# A nanobody against an SNRNP25 ubiquitin-like domain

The target, the SNRNP25 ubiquitin-like domain-containing protein from Lichtheimia: MIEELETLIAIEQGRAYRIKVDRNKLEPMYIVVKQASSIRDIKRLIQIQFGRIHPQQRVSWKYIWRTFCLSFKGKRLLDDEAVVSQLGIAQDSVLTFTKLAFEKGNHRPAWRRRQHS

The starting nanobody: QVQLVESGGGLVQPGGSLRLSCAASRSLSDFIDVGWYRQAPGKERESVASHTFVLGTDYADSVKGRFTISRDNAKNTVYLQMNSLKPEDTAVYYCTTVDSRTGRRSWGQGTQVTVSS

Co-folded model of the target and the binder:
Amino acid sequence: MIEELETLIAIEQGRAYRIKVDRNKLEPMYIVVKQASSIRDIKRLIQIQFGRIHPQQRVSWKYIWRTFCLSFKGKRLLDDEAVVSQLGIAQDSVLTFTKLAFEKGNHRPAWRRRQHS
Amino acid sequence: QVQLVESGGGLVQPGGSLRLSCAASRSLSDFIDVGWYRQAPGKERESVASHTFVLGTDYADSVKGRFTISRDNAKNTVYLQMNSLKPEDTAVYYCTTVDSRTGRRSWGQGTQVTVSS
């Protein structure tokens, strides 16, 4: 309750942004970030918010962040230290997940050519 | 650990349809990524269709509009409906899952699909 009011006040005062994380045809996710937040902070907030929405689902975020990155206006956000305001992310901005071309998991099951090992 | 058993492959004429099934030995809710890959003779294994909880359903461009991934959670079964089949779809089709907790990928043994007149 107090945190909710502080969040609304920060948004009203332009100190924080409510942004949408688009998930294609899945229900979008909303997070609140500060102007000085980093992409690393956004990833952490996504993980926290996902845990609130899906409390029974345990998630390997290691798999997710090696398979996907966030994108803003078609631009991949690959630098975890990049700052929200410097990227032009602001109130009502939309982020998406983009699949990384090379990432299928760094560790393979044994079904490959090593079946005889 | 999970066992994945594919079925529904076979020989079909161009323009025909097949429905592949993949029975998992565990609840589908355990997986952050479920999908289908295929491998034609002399080619690399490629993703055909997948469903992730961060992005939803995604298809290879070569099968969009013709193939549909779906699931029956009560039966722990993933499906691939393949319509308007072409000779180029001839391959061994593999079911695959990624454990949501560990991020470990598992594979089925594959089912042969042959599209030939």
């Amino acid at each position: 309750m107090i945190e909710e009011l502080e969040t609304l006040i920060a948004i009203e005062q332009g100190r924080a942004y409510r942004i949408k994380v688009d998930r294609n045809k899945l229900e979008p996710m909303y997070i609140v970030v500060k102007q000085a937040s980093s992409i690393r902070d956004i990833k952490r907030l996504i993980q926290i918010q996902f845990g609130r929405i899906h409390p029974q689902q345990r998630v390997s975020w290691k798999y997710i962040w090696r398979t996907f990155c966030l994108s803003f206006k078609g631009k991949r956000l690959l630098d975890d230290e990049a700052v929200v305001s410097q990227l032009g992310i602001a109130q009502d901005s939309v982020l998406t997940f983009t699949k990384l071309a090379f990432e299928k998991g760094n560790h393979r099951p044994a079904w490959r050519r090593r079946q005889h090992s | 650990q999970v066992q994945l058993v594919e079925s529904g492959g076979g020989l079909v004429q161009p323009g025909g349809s097949l429905r592949l099934s993949c029975a998992a030995s565990r609840s589908l809710s355990d997986f952050i990524d479920v999908g289908w890959y295929r491998q034609a003779p002399g080619k690399e294994r490629e993703s055909v269709a997948s469903h992730t909880f961060v992005l939803g359903t995604d298809y290879a461009d070569s099968v969009k509009g013709r193939f549909t991934i779906s699931r029956d959670n009560a039966k722990n079964t993933v499906y691939l409906q393949m319509n308007s089949l072409k000779p180029e779809d001839t391959a061994v089709y593999y079911c695959t899952t990624v454990d949501s907790r560990t991020g470990r990928r598992s594979w089925g043994q594959g089912t042969q699909v042959t599209v030939s007149s």

The site combines a hydrophobic patch (target Phe50, Trp61, Ile64, Phe68 and Phe97), the helix carrying Tyr63, and loops around Asn24 and Arg58. The nanobody's CDR2 loop faces the patch, while CDR1 and CDR3 meet Tyr63. Numbering runs sequentially along each chain, not by an antibody scheme.

All structures and outcomes here come from computation, not from experiment. Each mutant is made from, and compared with, the working design, meaning the best so far. Mutations are always in the nanobody.

## CDR2 and the hydrophobic patch

The first mutant has tyrosine in place of Val54, which touches target Ile64, Phe68 and Phe97, and serine in place of Arg101, which lies against target Arg58. It is predicted to bind far worse, with no reliable placement on the target. Tyrosine may crowd the patch, but either mutation could be responsible.

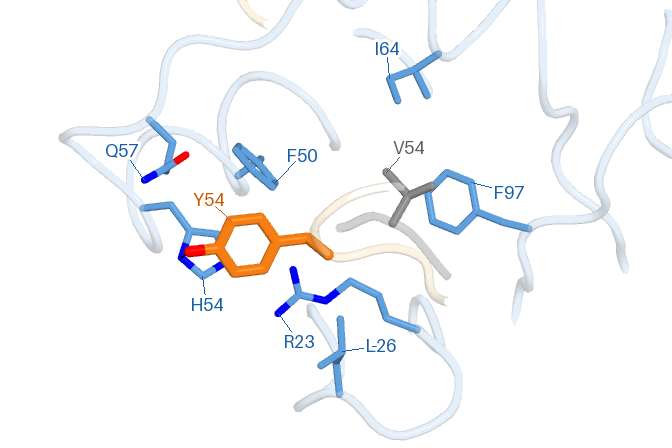
Tyrosine in place of Val54 near target Phe50, Ile64 and Phe97, with the old side chain gray, the new one orange and target residues blue. In every panel, a dashed line is a polar contact in that particular model; the text counts only contacts that most of the models share.

Next comes methionine in place of Thr52, a neighbor of target Phe68. Predicted binding is worse. Methionine still reaches Phe68, but the nanobody shifts and its Asp33 no longer rests against target Tyr63, suggesting that the longer chain fits awkwardly.

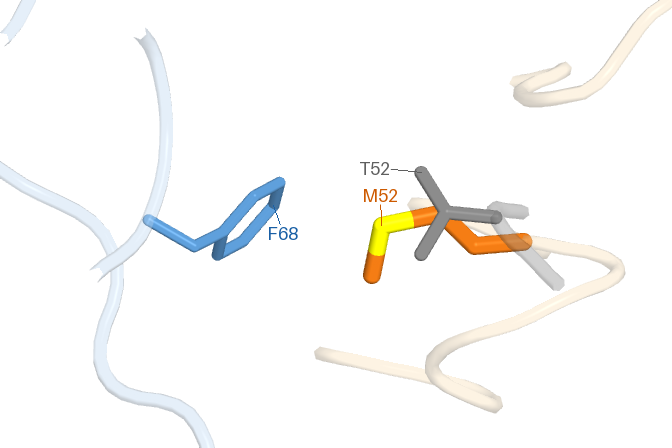
Methionine in place of Thr52, beside target Phe68.

With isoleucine in place of Val54, on the same hydrophobic patch, the nanobody is predicted to bind about as well. Isoleucine adds contacts with target Phe50 and Trp61 and a backbone hydrogen bond to Arg23. A slightly larger branched hydrocarbon seems tolerated without being useful, and valine stays.

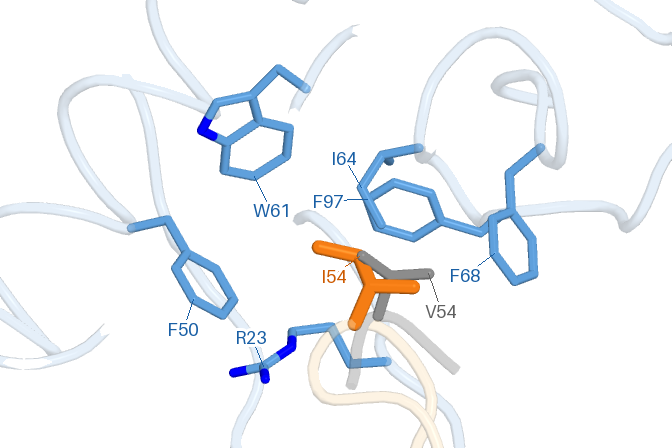
Isoleucine in place of Val54, among target Phe50, Trp61, Ile64, Phe68 and Phe97.

Threonine in place of Val54 is paired with tyrosine in place of Ser100, which hydrogen-bonds to the backbone of target Arg58 and Ser60. This mutant is predicted to bind far worse, and its position is uncertain. Burying threonine's hydroxyl among hydrophobic residues could be costly, as could tyrosine's bulk.

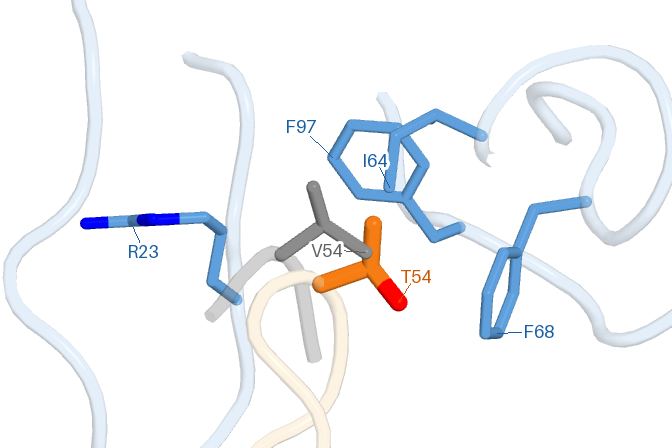
Threonine in place of Val54, near target Ile64, Phe68 and Phe97.

## CDR1 and the Tyr63 helix

Methionine goes in place of Ile32, which touches target Tyr63 and Ile64, and glutamate in place of Asp33, which hydrogen-bonds to Tyr63. The pair is predicted to bind better and enters the working design. Both keep those contacts, and Met32 also reaches target Ser60. Longer, flexible chains may suit this helix, though neither is tested alone.

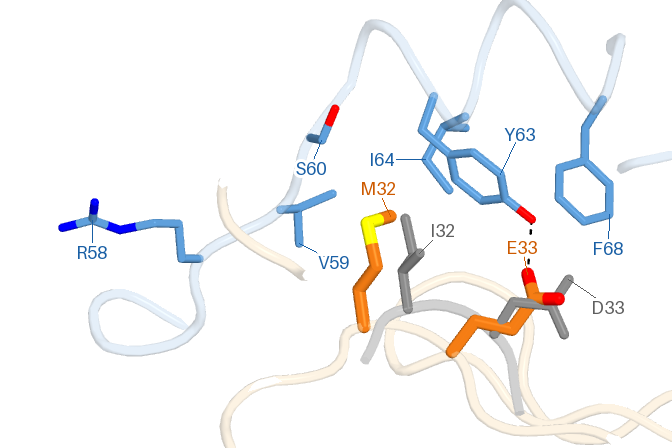
Methionine and glutamate in place of Ile32 and Asp33, near target Ser60, Tyr63 and Ile64.

## CDR2, CDR3 and the flanking target loops

Val54 now sits against target Phe50, Val59, Trp61 and Ile64. This mutant has asparagine in its place, plus isoleucine in place of Thr102, which only grazes target Ser60. It is predicted to bind worse. Ile102 remains peripheral, while Asn54 hydrogen-bonds to target Arg23 and His54 but leaves Val59, Trp61 and Ile64. Polar bonds probably repay that lost burial poorly.

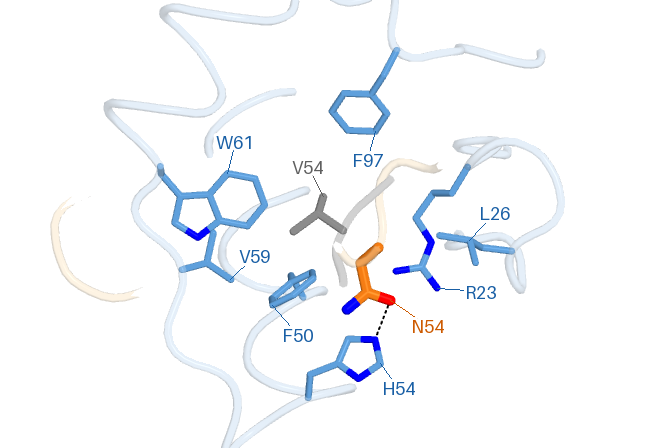
Asparagine in place of Val54, near target Arg23, Phe50 and His54.

Gly103 makes a backbone hydrogen bond to target Arg66. Arginine in its place is predicted to bind far worse. The new side chain meets target Ser60 and Tyr63, but the bond disappears. Glycine can adopt backbone angles that other residues resist, and the bond may depend on that freedom.

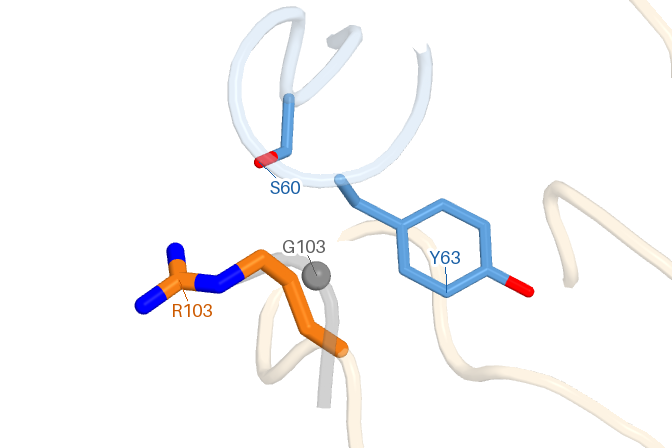
Arginine in place of Gly103, beside target Ser60 and Tyr63.

Tyrosine in place of Gly103 comes with glutamate in place of Ser100, whose backbone pairs with that of target Ser60. The prediction is for worse binding. Glu100 hydrogen-bonds to target Gln57 and Tyr103 to the Ser60 backbone, yet both original backbone links vanish, which may outweigh the gains.

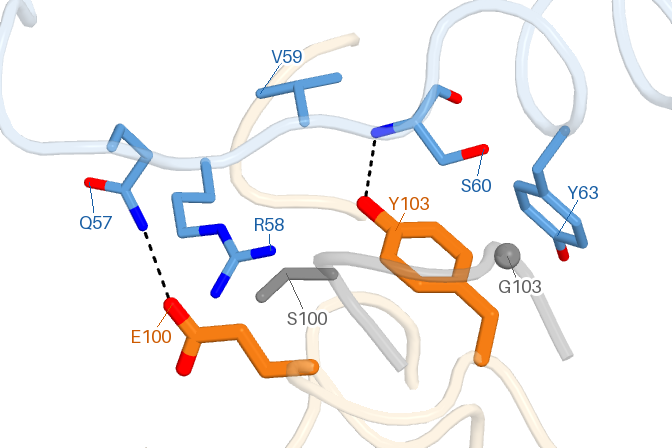
Tyrosine and glutamate in place of Gly103 and Ser100, near target Gln57, Ser60 and Tyr63.

In CDR2, tryptophan in place of Gly56, which skims target Arg23, Asn24 and Leu26, accompanies serine in place of Thr57, whose backbone bonds to Asn24. Together they are predicted to bind far worse. Trp56 spreads along that target loop and bonds to the Arg23 backbone, but Ser57 and Val54 lose their bonds to Asn24 and Arg23, respectively. The ring may disturb how the loops meet.

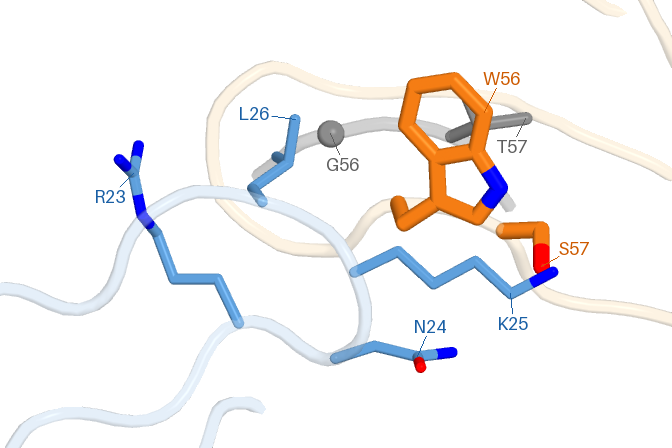
Tryptophan and serine in place of Gly56 and Thr57, along target Arg23, Asn24, Lys25 and Leu26.

Another mutant puts threonine in place of Val98, against target Tyr63, and valine in place of Arg101, near the like charge of target Arg58. Predicted binding is far worse. Thr98 gains a hydrogen bond to Tyr63 and Val101 removes the charge pairing, while Val54 loses its bond to target Arg23. These contacts do not clearly explain so large a drop.

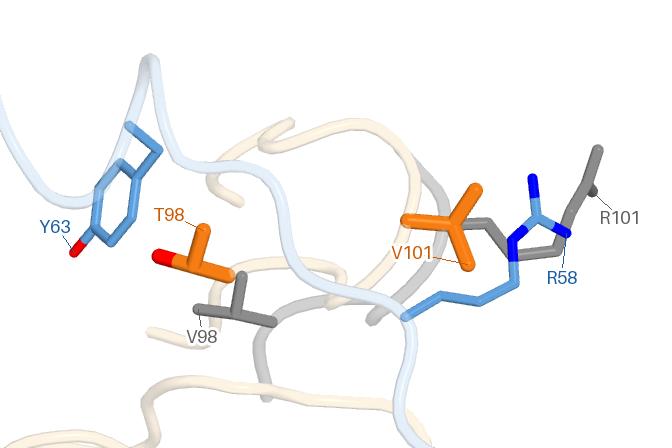
Valine and threonine in place of Arg101 and Val98, with target Arg58 and Tyr63.

Histidine in place of Arg101, again beside target Arg58, is predicted to bind about the same. His101 keeps the contact and adds a hydrogen bond, so the like charges were probably a minor burden. Arginine stays.

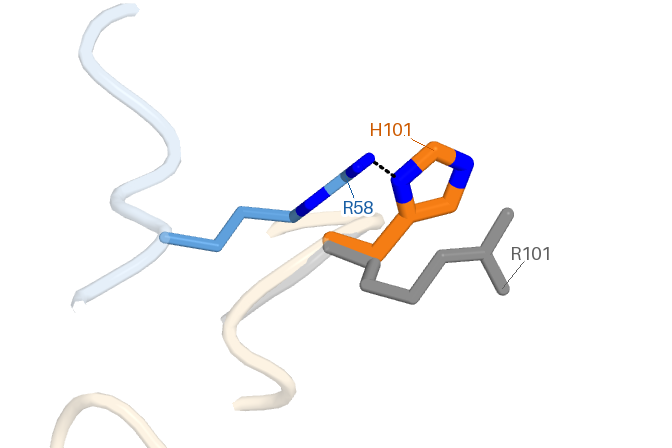
Histidine in place of Arg101, beside target Arg58.

Alanine goes in place of both Val54, in the patch, and Gly103, bonded to target Arg66. The mutant is predicted to bind far worse. Ala54 retains target Phe50 but loses Val59, Trp61 and Ile64, and Ala103 touches target Tyr63 but loses the Arg66 bond. Both an underfilled patch and a stiffer CDR3 could contribute.

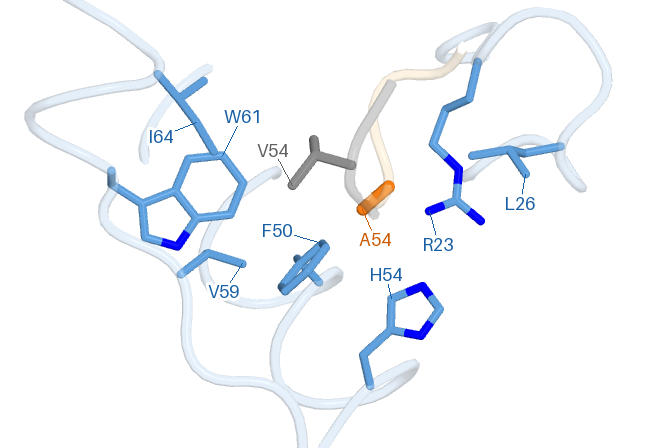
Alanine in place of Val54, near target Phe50, Val59, Trp61 and Ile64.

## Around the patch and the helix

Serine in place of Asp30, which has no lasting target contact, joins methionine in place of Phe53, which touches target Phe50 and Gln57 and bonds through its backbone to Arg23. This mutant is predicted to bind better and becomes the working design. Ser30 remains uninvolved, while Met53 lies against Gln57 and target Val59, without the Arg23 bond. A flexible chain may fit this edge better, but Ser30 could help indirectly.

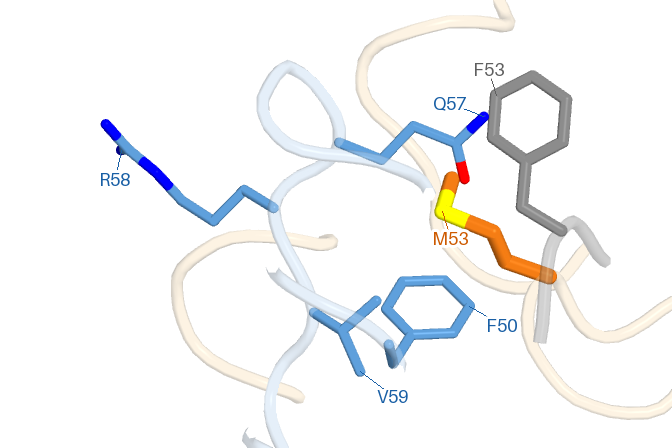
Methionine in place of Phe53, near target Phe50, Gln57 and Val59.

Leucine in place of Met32, which spans target Ser60, Tyr63 and Ile64, leaves predicted binding essentially unchanged. Leu32 keeps only Tyr63, though new contacts elsewhere may compensate. Methionine is retained.

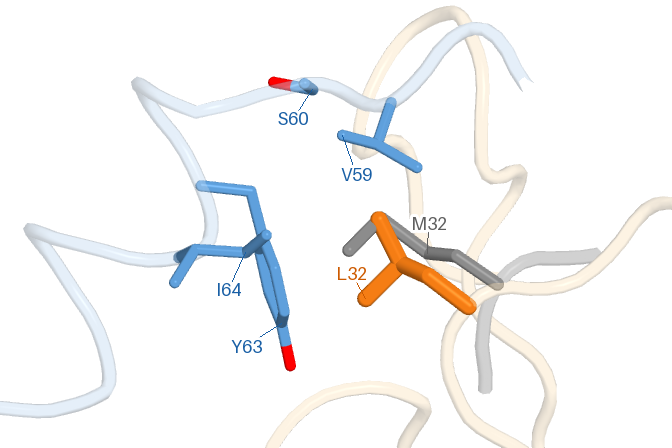
Leucine in place of Met32, near target Ser60, Tyr63 and Ile64.

Isoleucine in place of Val98, beside target Tyr63, is combined with methionine in place of Ser100, backbone-paired with target Ser60. The result is predicted to bind far worse. Those contacts survive and Met100 reaches target Val59, but the nanobody shifts, and Val54 loses target Arg23 and Phe50. Added bulk in CDR3 may displace CDR2.

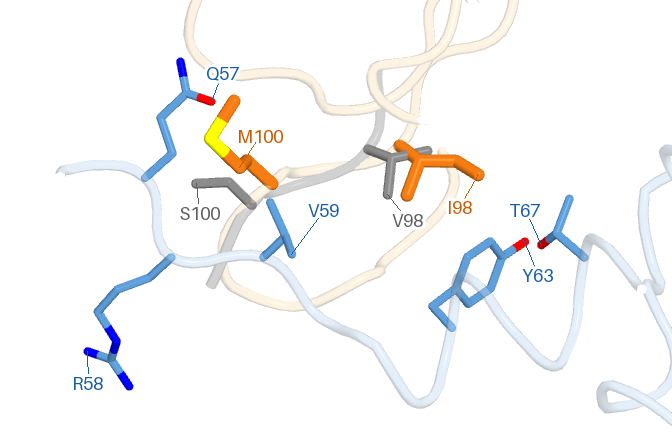
Methionine and isoleucine in place of Ser100 and Val98, near target Val59 and Tyr63.

Valine in place of Leu55, which touches target Phe68 and Phe97, is predicted to bind better and is kept. Val55 holds both contacts. Nanobody Thr52 regains Phe68, Val54 regains Phe97, and Thr57 pairs backbones with target Asn24. The shorter side chain probably lets CDR2 settle closer.

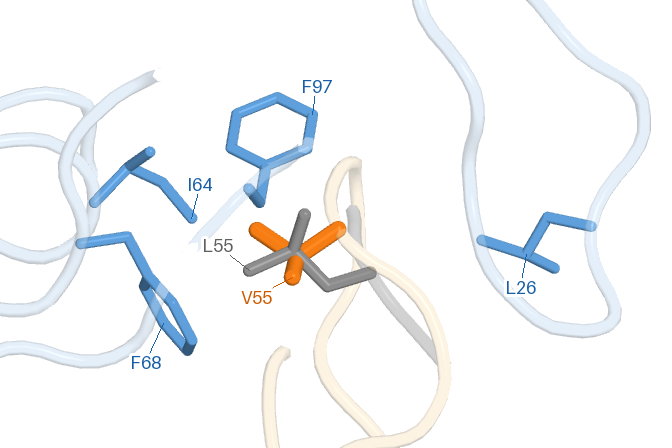
Valine in place of Leu55, beside target Phe68 and Phe97.

## The whole interface

The best design carries Ser30, Met32, Glu33, Met53 and Val55. It is predicted to bind far better than the start, with a confidently modelled interface.

Its sequence: QVQLVESGGGLVQPGGSLRLSCAASRSLSSFMEVGWYRQAPGKERESVASHTMVVGTDYADSVKGRFTISRDNAKNTVYLQMNSLKPEDTAVYYCTTVDSRTGRRSWGQGTQVTVSS

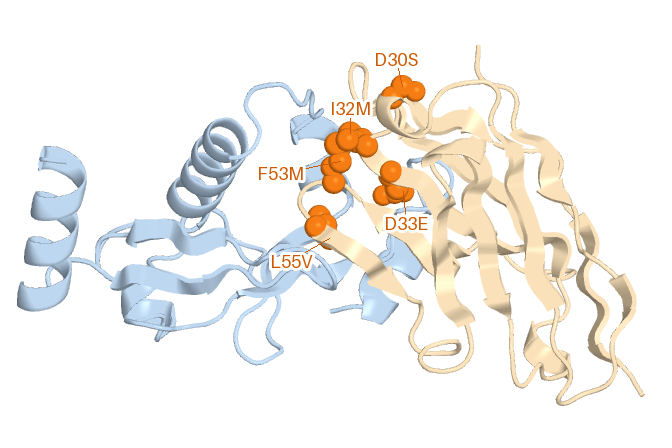
The final complex, with the target pale blue, the nanobody pale orange and side chains that differ from the start as orange spheres.

The predictions favor compact, branched hydrophobic residues on the target's patch: valine or isoleucine at nanobody position 54, and valine at 55. Beside them, threonine is preferred to methionine at 52, and methionine at 53 does well alongside Ser30. Target Tyr63 is well served by methionine or leucine at 32, hydrogen-bonding glutamate at 33, and valine at 98, while position 101 accepts arginine or histidine.

They also favor keeping the backbone bonds from nanobody Thr57, Ser100 and Gly103 to target Asn24, Ser60 and Arg66. Replacing Gly103 is the clearest thing to avoid. Polar, tiny or aromatic residues at 54, and larger ones at 56 or 100, also look unfavorable, although each was tried only alongside another mutation.